# Mutating a minibinder against an RCK C-terminal domain-containing protein

The target was an RCK C-terminal domain-containing protein from unclassified Nitrospinota.

Target sequence, possibly a single domain: MDSERVTVYTEKFMIIGDVAIIRKGYRKRLSDFLNDKDIQFIPILKAKLSPVDMKRDTTEAEILILNKNEIIMIIPEKGIEI

Starting binder sequence: MDPRAREVARDLAEGYDPEDLEVFAEVLLSYPPERLVYVPYVRPPRTEEERREVRRFAREIAELLREAVEEERRRQ

A model of the two together, with the target as the first chain:
């Protein structure tokens, strides 16, 4: 399974976890899969959820299945490759 | 079965290889509800009713994923 570590911001949470990369990974980048209108749900593995209004109350999830509609912003941990 | 579970499972089964689907199903069945977060609950469950609902959704999704894996293996 291919995955990429990301930070995801939703309205109430900052989420750090491994996004499972969808099929045809040879050409699928995170941006391609986020922009695919046929993909609605994103599995995020080994996730840490931090409420945006609470500094130190983190929660861990082994799998979070996130609706793309909840995502405000998503940042790869490795950043932009040059 | 909750139609949201079917929607999630269908989406995942169309996107991922059987090996990945087996991993998702195993995680969904192996962990307590507090370690599983999904569409209707962006946060961990806080009440016993919420825990039961998360457990039920996780079970329903996992069973559908395993059925998809079995169907794919039967074709091979």
């Amino acid at each position: 399974m291919d995955s990429e570590r990301v930070t995801v911001y939703t309205e109430k949470f900052m989420i750090i976890g491994d996004v499972a990369i969808i099929r045809k990974g040879y050409r699928k980048r995170l941006s391609d899969f986020l922009n695919d209108k046929d993909i609605q749900f994103i599995p995020i593995l080994k996730a840490k959820l931090s409420p945006v209004d609470m500094k130190r109350d983190t929660t861990e999830a082994e799998i979070l299945i996130l609706n793309k509609n909840e995502i405000i912003m998503i940042i790869p941990e490795k950043g932009i490759e040059i | 079965m909750d139609p949201r579970a079917r929607e999630v499972a269908r989406d995942l089964a169309e996107g991922y290889d059987p090996e990945d689907l087996e991993v998702f199903a195993e995680v969904l069945l192996s962990y307590p509800p507090e370690r599983l977060v999904y569409v209707p609950y962006v946060r961990p469950p806080r009440t016993e009713e919420e825990r039961r609902e998360v457990r039920r959704f996780a079970r329903e999704i996992a069973e559908l994923l395993r059925e998809a894996v079995e169907e794919e293996r039967r074709r091979q």

Every structure, gain, loss and neutral effect described here was computed rather than measured.

## Step 1: V8I/Y38L

Binder V8, in helix 1, packed against target F41 and I65, while binder loop residue Y38 only grazed target L64 and I65. V8I/Y38L was predicted to be strongly advantageous and became the best design so far.

I8 kept the valine's partners, and L38 settled against target I65. Leucine may fit this hydrophobic spot better than the bulkier tyrosine, although this step did not separate the mutations.

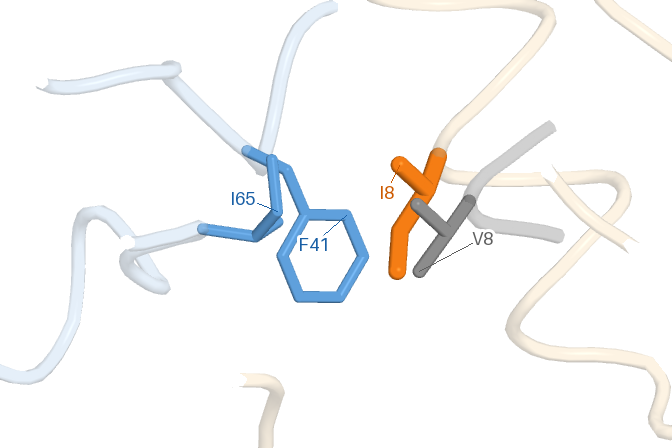
V8I beside target F41 and I65, with the old side chain gray, the new one orange and target residues blue. Here and below, any dashes link polar atoms that lie close in one sampled model; the text follows the consensus of the predictions, so the two can differ.

## Step 2: D20T/F24L

In binder helix 2, D20 touched target M1, and F24 spanned target M1, A20, P43, L45 and I63. The pair was predicted to be damaging and was dropped.

T20 still touched target M1, but L24 reached only target P43. Leucine probably could not fill the broad nonpolar patch covered by the ring, though losing the aspartate's charge may also have mattered.

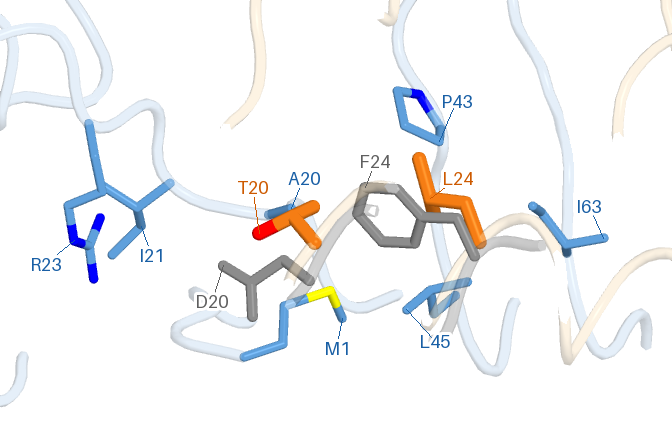
F24L and D20T with target M1, A20, P43, L45 and I63.

## Step 3: I8L/D11E/R35P/P44E

Binder I8 lay against target F41 and I65, and D11 hydrogen-bonded to the backbone of target Q40 and F41. In the binder's long loop, R35 held target E62 through a salt bridge and a backbone hydrogen bond, and P44 touched target T59. This combination was predicted to be severely damaging and was discarded.

No reliable binding arrangement emerged. R35P is a plausible culprit, since proline has neither a positive charge nor a backbone NH, but any of the four could have contributed.

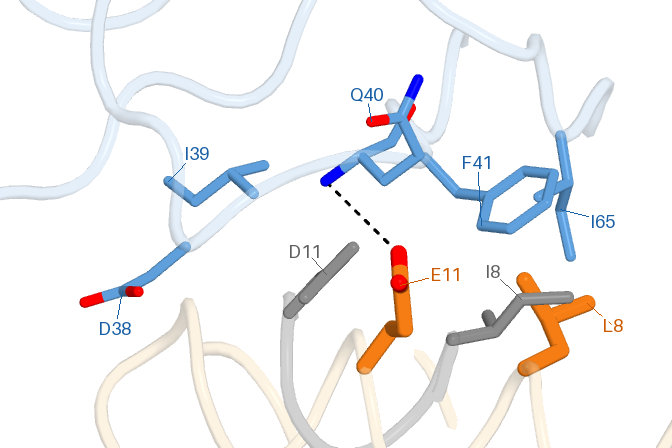
D11E and I8L near target I39, Q40, F41 and I65.

## Step 4: G15Y/V42G

Binder G15, at the end of helix 1, scarcely reached target I22, R23, K24 and F33, while loop residue V42 rested on target F13. The mutations were predicted to be tolerated, with no real change, and were not kept.

Y15 packed against target I22, F33, D36 and I39 and hydrogen-bonded to D36, whereas G42 nearly let go of target F13. A gain at one site may have cancelled a loss at the other.

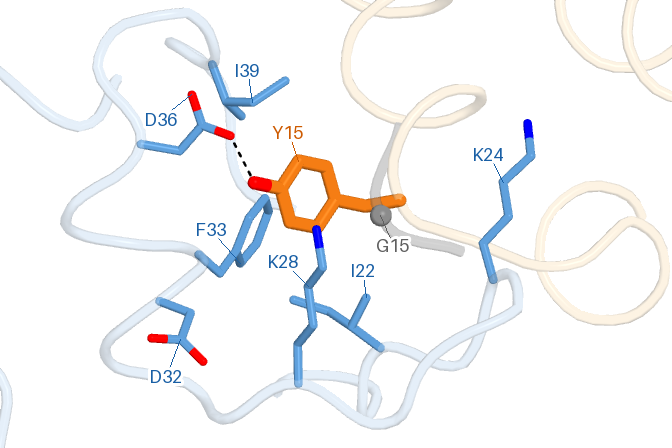
G15Y among target I22, F33, D36 and I39.

## Step 5: D17E/V27I

Binder loop residue D17 brushed target R23 and K24, and V27 in helix 2 contacted target E62 and I63. Enlarging both was predicted to be tolerated, leaving the best design so far unchanged.

E17 now lay against target K24, and I27 kept the valine's contacts. Both sites apparently had room for another carbon, without a net benefit.

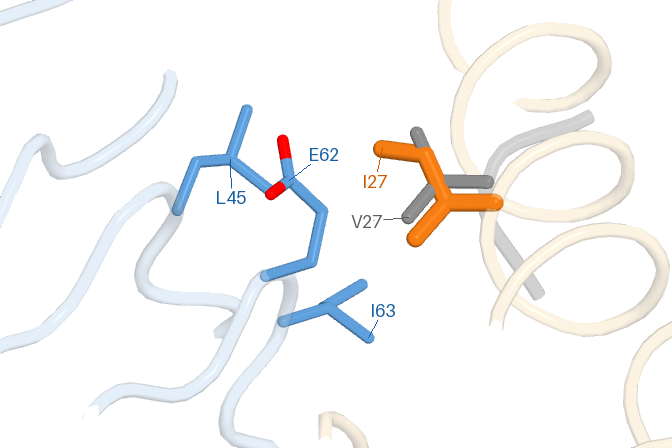
V27I beside target L45, E62 and I63.

## Step 6: D11N/R35F

Binder D11 touched target I39 and bonded to the backbone of Q40 and F41, while binder R35 paired with target E62. Removing both charges was predicted to be highly damaging, and neither mutation was retained.

N11 still hydrogen-bonded to the target backbone. F35 kept the backbone bond to target E62 but lost the salt bridge, a likely cost, although the neutral N11 may also have made poorer hydrogen bonds.

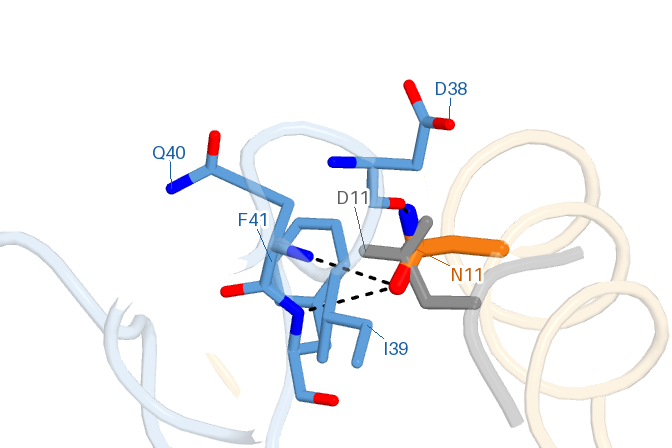
D11N alongside target D38, I39, Q40 and F41.

## Step 7: L12Y/L38W

Binder L12, in helix 1, sat on target P43, and L38 sat on target I65. The two aromatic replacements were predicted to be severely damaging and were set aside.

The binder could no longer be placed with confidence. One or both rings may have been too large for sites that suited leucine.

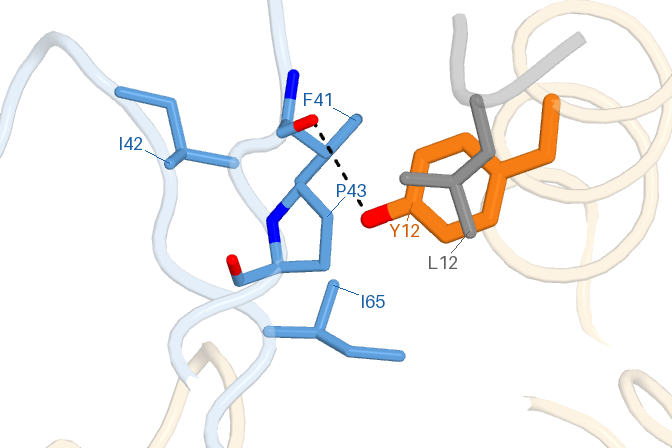
L12Y near target F41, I42, P43 and I65.

## Step 8: I8V/E72L

Binder I8 touched target F41 and I65, whereas E72 in helix 3 had no lasting target contact. This pair was predicted to be tolerated, but offered no gain and was not adopted.

V8 kept the same partners. That valine served about as well as isoleucine suggests that Y38L supplied much of the benefit in step 1, provided E72L masked nothing.

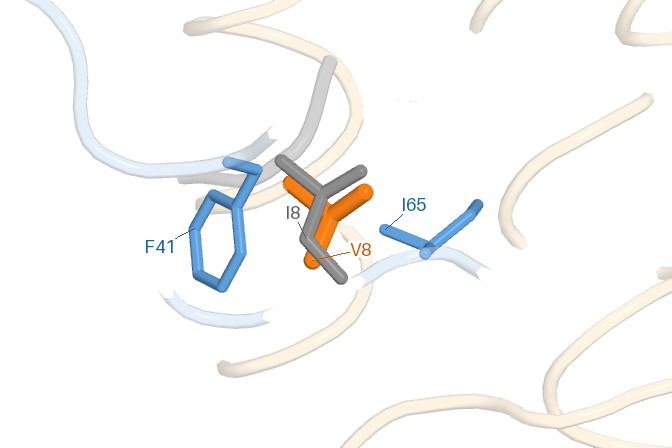
I8V against target F41 and I65.

## Step 9: V27A/Y31R

Binder V27 covered target E62 and I63, and loop residue Y31 also leaned on target E62. Predicted to be strongly damaging, the mutations were rejected.

The complex was too uncertain for its contacts to be read. Alanine may have left target I63 poorly covered, and offering an arginine to target E62 did not rescue the design.

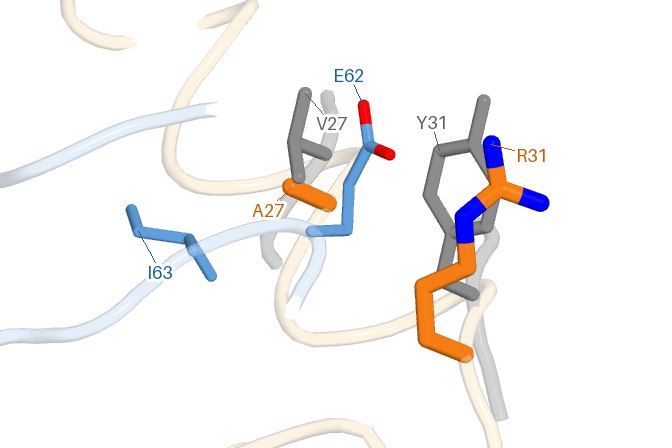
V27A and Y31R with target E62 and I63.

## Step 10: D11E/G15Y/D17E/R46E

Binder D11 bonded to the backbone of target Q40 and F41. G15 and D17 made only glancing contacts around target R23 and K24, and binder loop residue R46 had no steady partner. The set was predicted to be advantageous and became the best design so far.

E11 preserved the backbone bonds while packing along target I39, Q40 and F41. Y15 met target I22 and I39 and formed a backbone hydrogen bond with K24. E17 lay against target R23 and K24, and E46 formed a salt bridge with target R56. Added packing and better charge matching probably both helped. Unlike in step 4, Y15 arrived with binder V42 intact, though no single mutation can be credited.

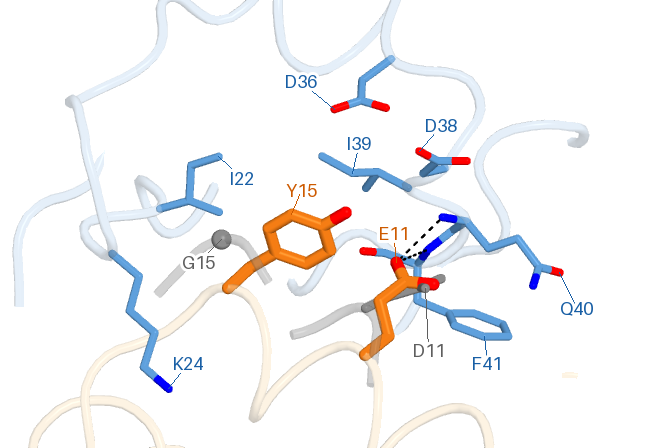
D11E and G15Y among target I22, K24, I39, Q40 and F41.

## Step 11: E19H/I61Q

Binder E19, in helix 2, made no stable target contact, and I61, in helix 3, only skimmed target I65. The prediction was that the pair would be severely damaging, so it was dropped.

Neither position gained a contact, while binder E7 lost its hydrogen bond to target Q40 and binder Y16 lost target I21. These small shifts hardly explain the result. Polar glutamine may have disturbed the binder's own hydrophobic core.

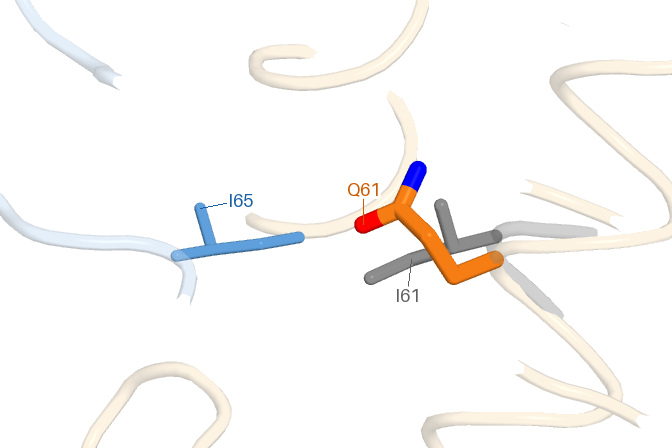
I61Q near target I65.

## Step 12: L28R/R43H

Binder L28, in helix 2, packed against target I63, and loop residue R43 lay on target F13. These mutations were predicted to be highly damaging and were not carried forward.

No dependable complex was obtained. Pushing arginine's charge against hydrophobic target I63 seems the likelier problem, but the histidine was not tested separately.

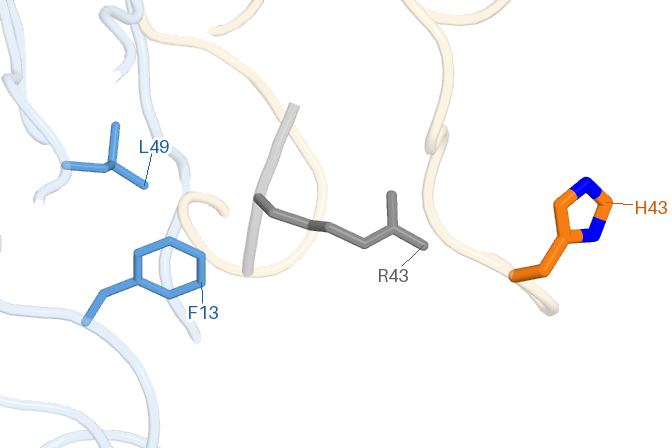
R43H near target F13 and L49, with the variant laid onto the earlier design's pose.

## Step 13: E7A/E14L/D20N/R43K

In binder helix 1, E7 hydrogen-bonded to target Q40 and touched F41, while E14 grazed target K24. Binder D20 touched target M1 and formed a salt bridge with R23, and binder R43 rested on target F13. Together the mutations were predicted to be damaging, and the best design so far stood.

A7 largely withdrew from the target, and N20 lost the salt bridge. L14 and K43 kept their predecessors' contacts, so the lost interactions at positions 7 and 20 offer the simplest explanation.

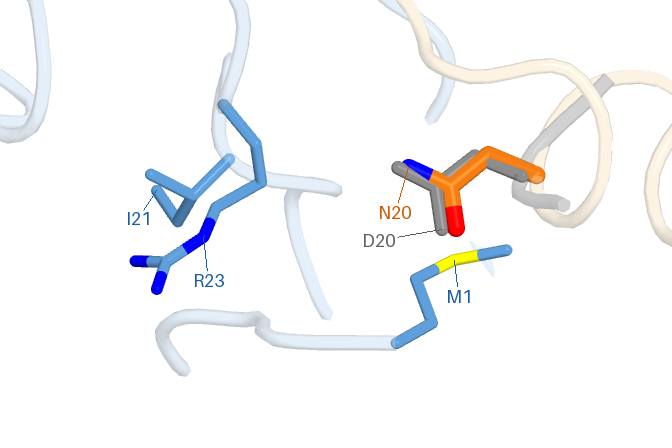
D20N beside target M1, I21 and R23.

## Step 14: V23W/Y31A

Binder V23, in helix 2, touched target M1, and Y31 contacted target E62. The variant was predicted to be damaging and was discarded.

W23 reached target L45 as well as M1, and A31 still touched target E62, but binder L28 came away from target I63. The bulky tryptophan or the missing tyrosine ring may have shifted helix 2.

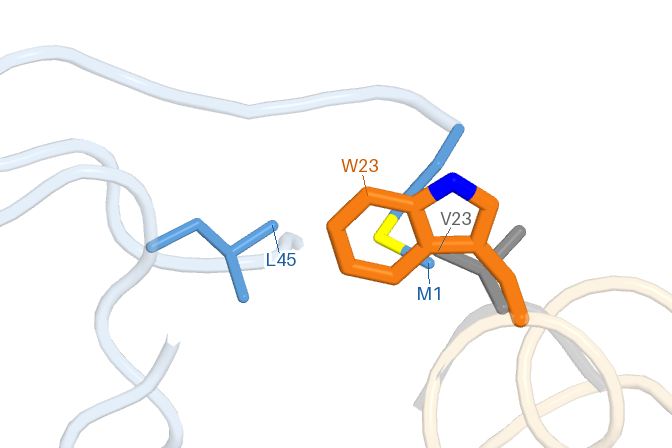
V23W with target M1 and L45.

## Step 15: I8V/Y15G/E17D/L38Y

These mutations restored four starting residues. Binder I8 and L38 had shared target I65, Y15 had covered target I22 and I39, and E17 had touched target R23 and K24. The reversal was predicted to be strongly damaging and was not kept.

The binder's placement became uncertain. With valine tolerated at position 8 earlier, lost packing at 15, 17 or 38 seems a more likely cause.

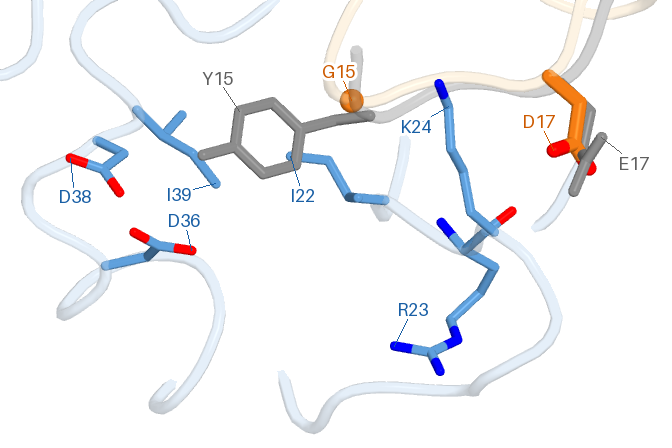
Y15G and E17D near target I22, R23, K24 and I39.

## Step 16: I8L/Y16K

Binder I8 contacted target F41 and I65. Loop residue Y16 hydrogen-bonded to the backbone of target A20 and nestled among A20, I21, I22 and P43. Replacing both was predicted to be severely damaging, so the variant was dropped.

There was no trustworthy complex to inspect. Lysine probably could not replace tyrosine's combination of ring and hydroxyl, but I8L, also present in step 3, could not be cleared.

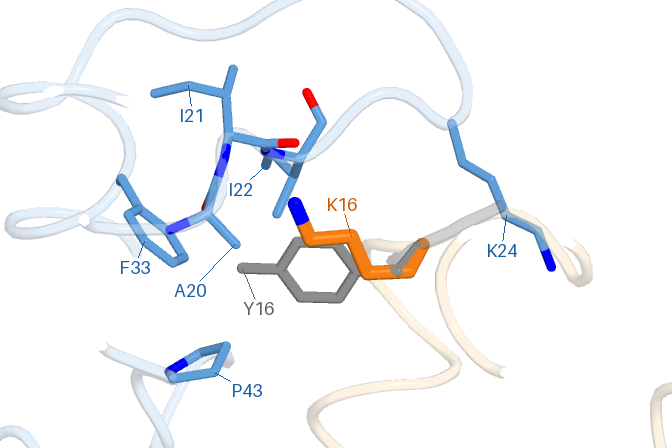
Y16K near target A20, I21, I22 and P43, with the variant superimposed on the earlier design's pose.

## Step 17: I8F/L12R

Binder I8 and L12 together covered the nonpolar patch of target F41, P43 and I65. The double mutation, predicted to be highly damaging, was rejected.

No convincing binding arrangement remained. Arginine may have buried a charge against target P43, with phenylalanine possibly adding crowding.

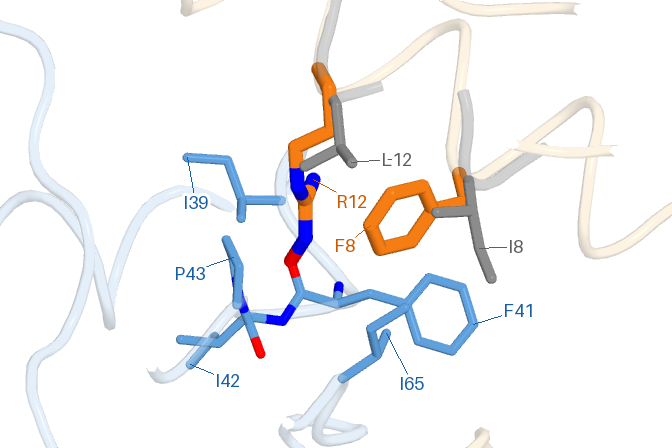
L12R and I8F beside target F41, P43 and I65.

## Step 18: E14R/V39P

Binder E14 lightly brushed target K24, and loop residue V39 packed against target F41. This pair was predicted to be advantageous and became the best design so far.

P39 contacted both target F41 and I65, while R14 only skirted target K24 and D38. Proline may have added packing and stiffened the loop, and arginine may have suited the nearby acidic D38 of the target. Their contributions were not separated.

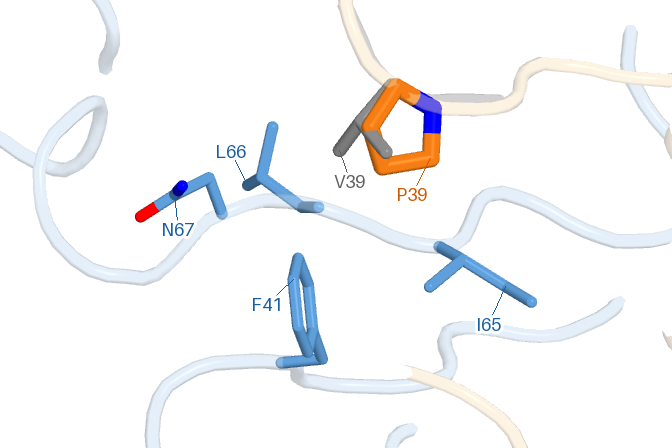
V39P among target F41, I65, L66 and N67.

## Step 19: I8F/Y15R

Binder I8 lay on target F41 and I65, and Y15 on target I22 and I39. The mutations were predicted to be damaging and were not adopted.

F8 kept the same partners. R15 hydrogen-bonded to the backbone of target R23 and D38 but left I22, and binder F24 and L28 both lost target I63. The larger F8 may have tilted the binder, or the new polar bonds may not have repaid the lost tyrosine packing.

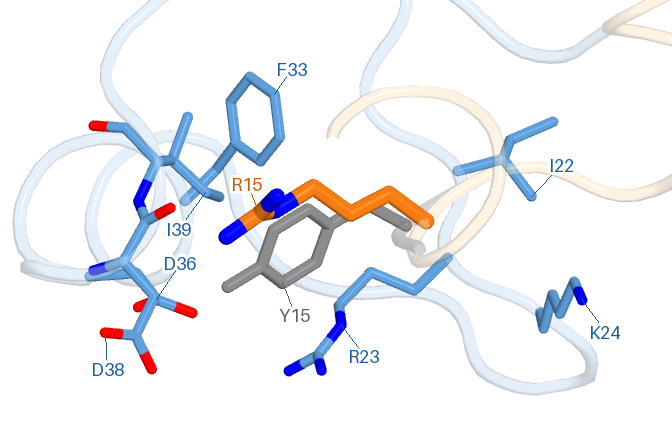
Y15R with target I22, R23, D38 and I39.

## The final design and what the predictions favor

The best design overall came from step 18 and carried V8I/D11E/E14R/G15Y/D17E/Y38L/V39P/R46E. Together these mutations were predicted to be strongly advantageous over the start, and the interface was modelled with confidence.

Final binder sequence: MDPRAREIARELARYYEPEDLEVFAEVLLSYPPERLVLPPYVRPPETEEERREVRRFAREIAELLREAVEEERRRQ

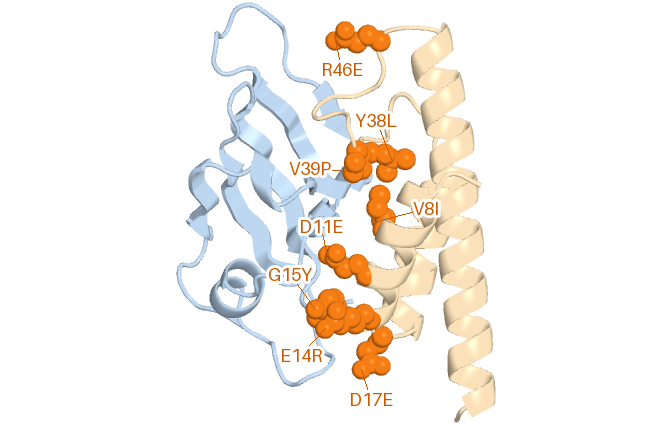
The whole final complex, with the target pale blue, the binder pale orange and side chains that differ from the start as orange spheres.

The predictions favor a closely fitted hydrophobic center over target F41, P43, I63 and I65. On the binder, this means isoleucine or valine at 8 and 27, leucine at 12, 28 and 38, and phenylalanine at 24, with proline fitting at 39. Binder tyrosines at 15 and 16 cover the area around target I22.

Around that center, they favor matched polar partners: an acidic binder residue at 11 for the backbone of target Q40 and F41, acids at 17, 20 and 46 for target K24, R23 and R56, and binder Y31 and R35 against target E62.

Because mutations were always combined, these preferences remain inferences. The predictions argue against charges at binder positions 12, 16 or 28, large rings at 12 or 38, smaller side chains at 24, 27 or 31, removing the salt bridges at 20 or 35, and a polar residue at 61, even though it scarcely meets the target.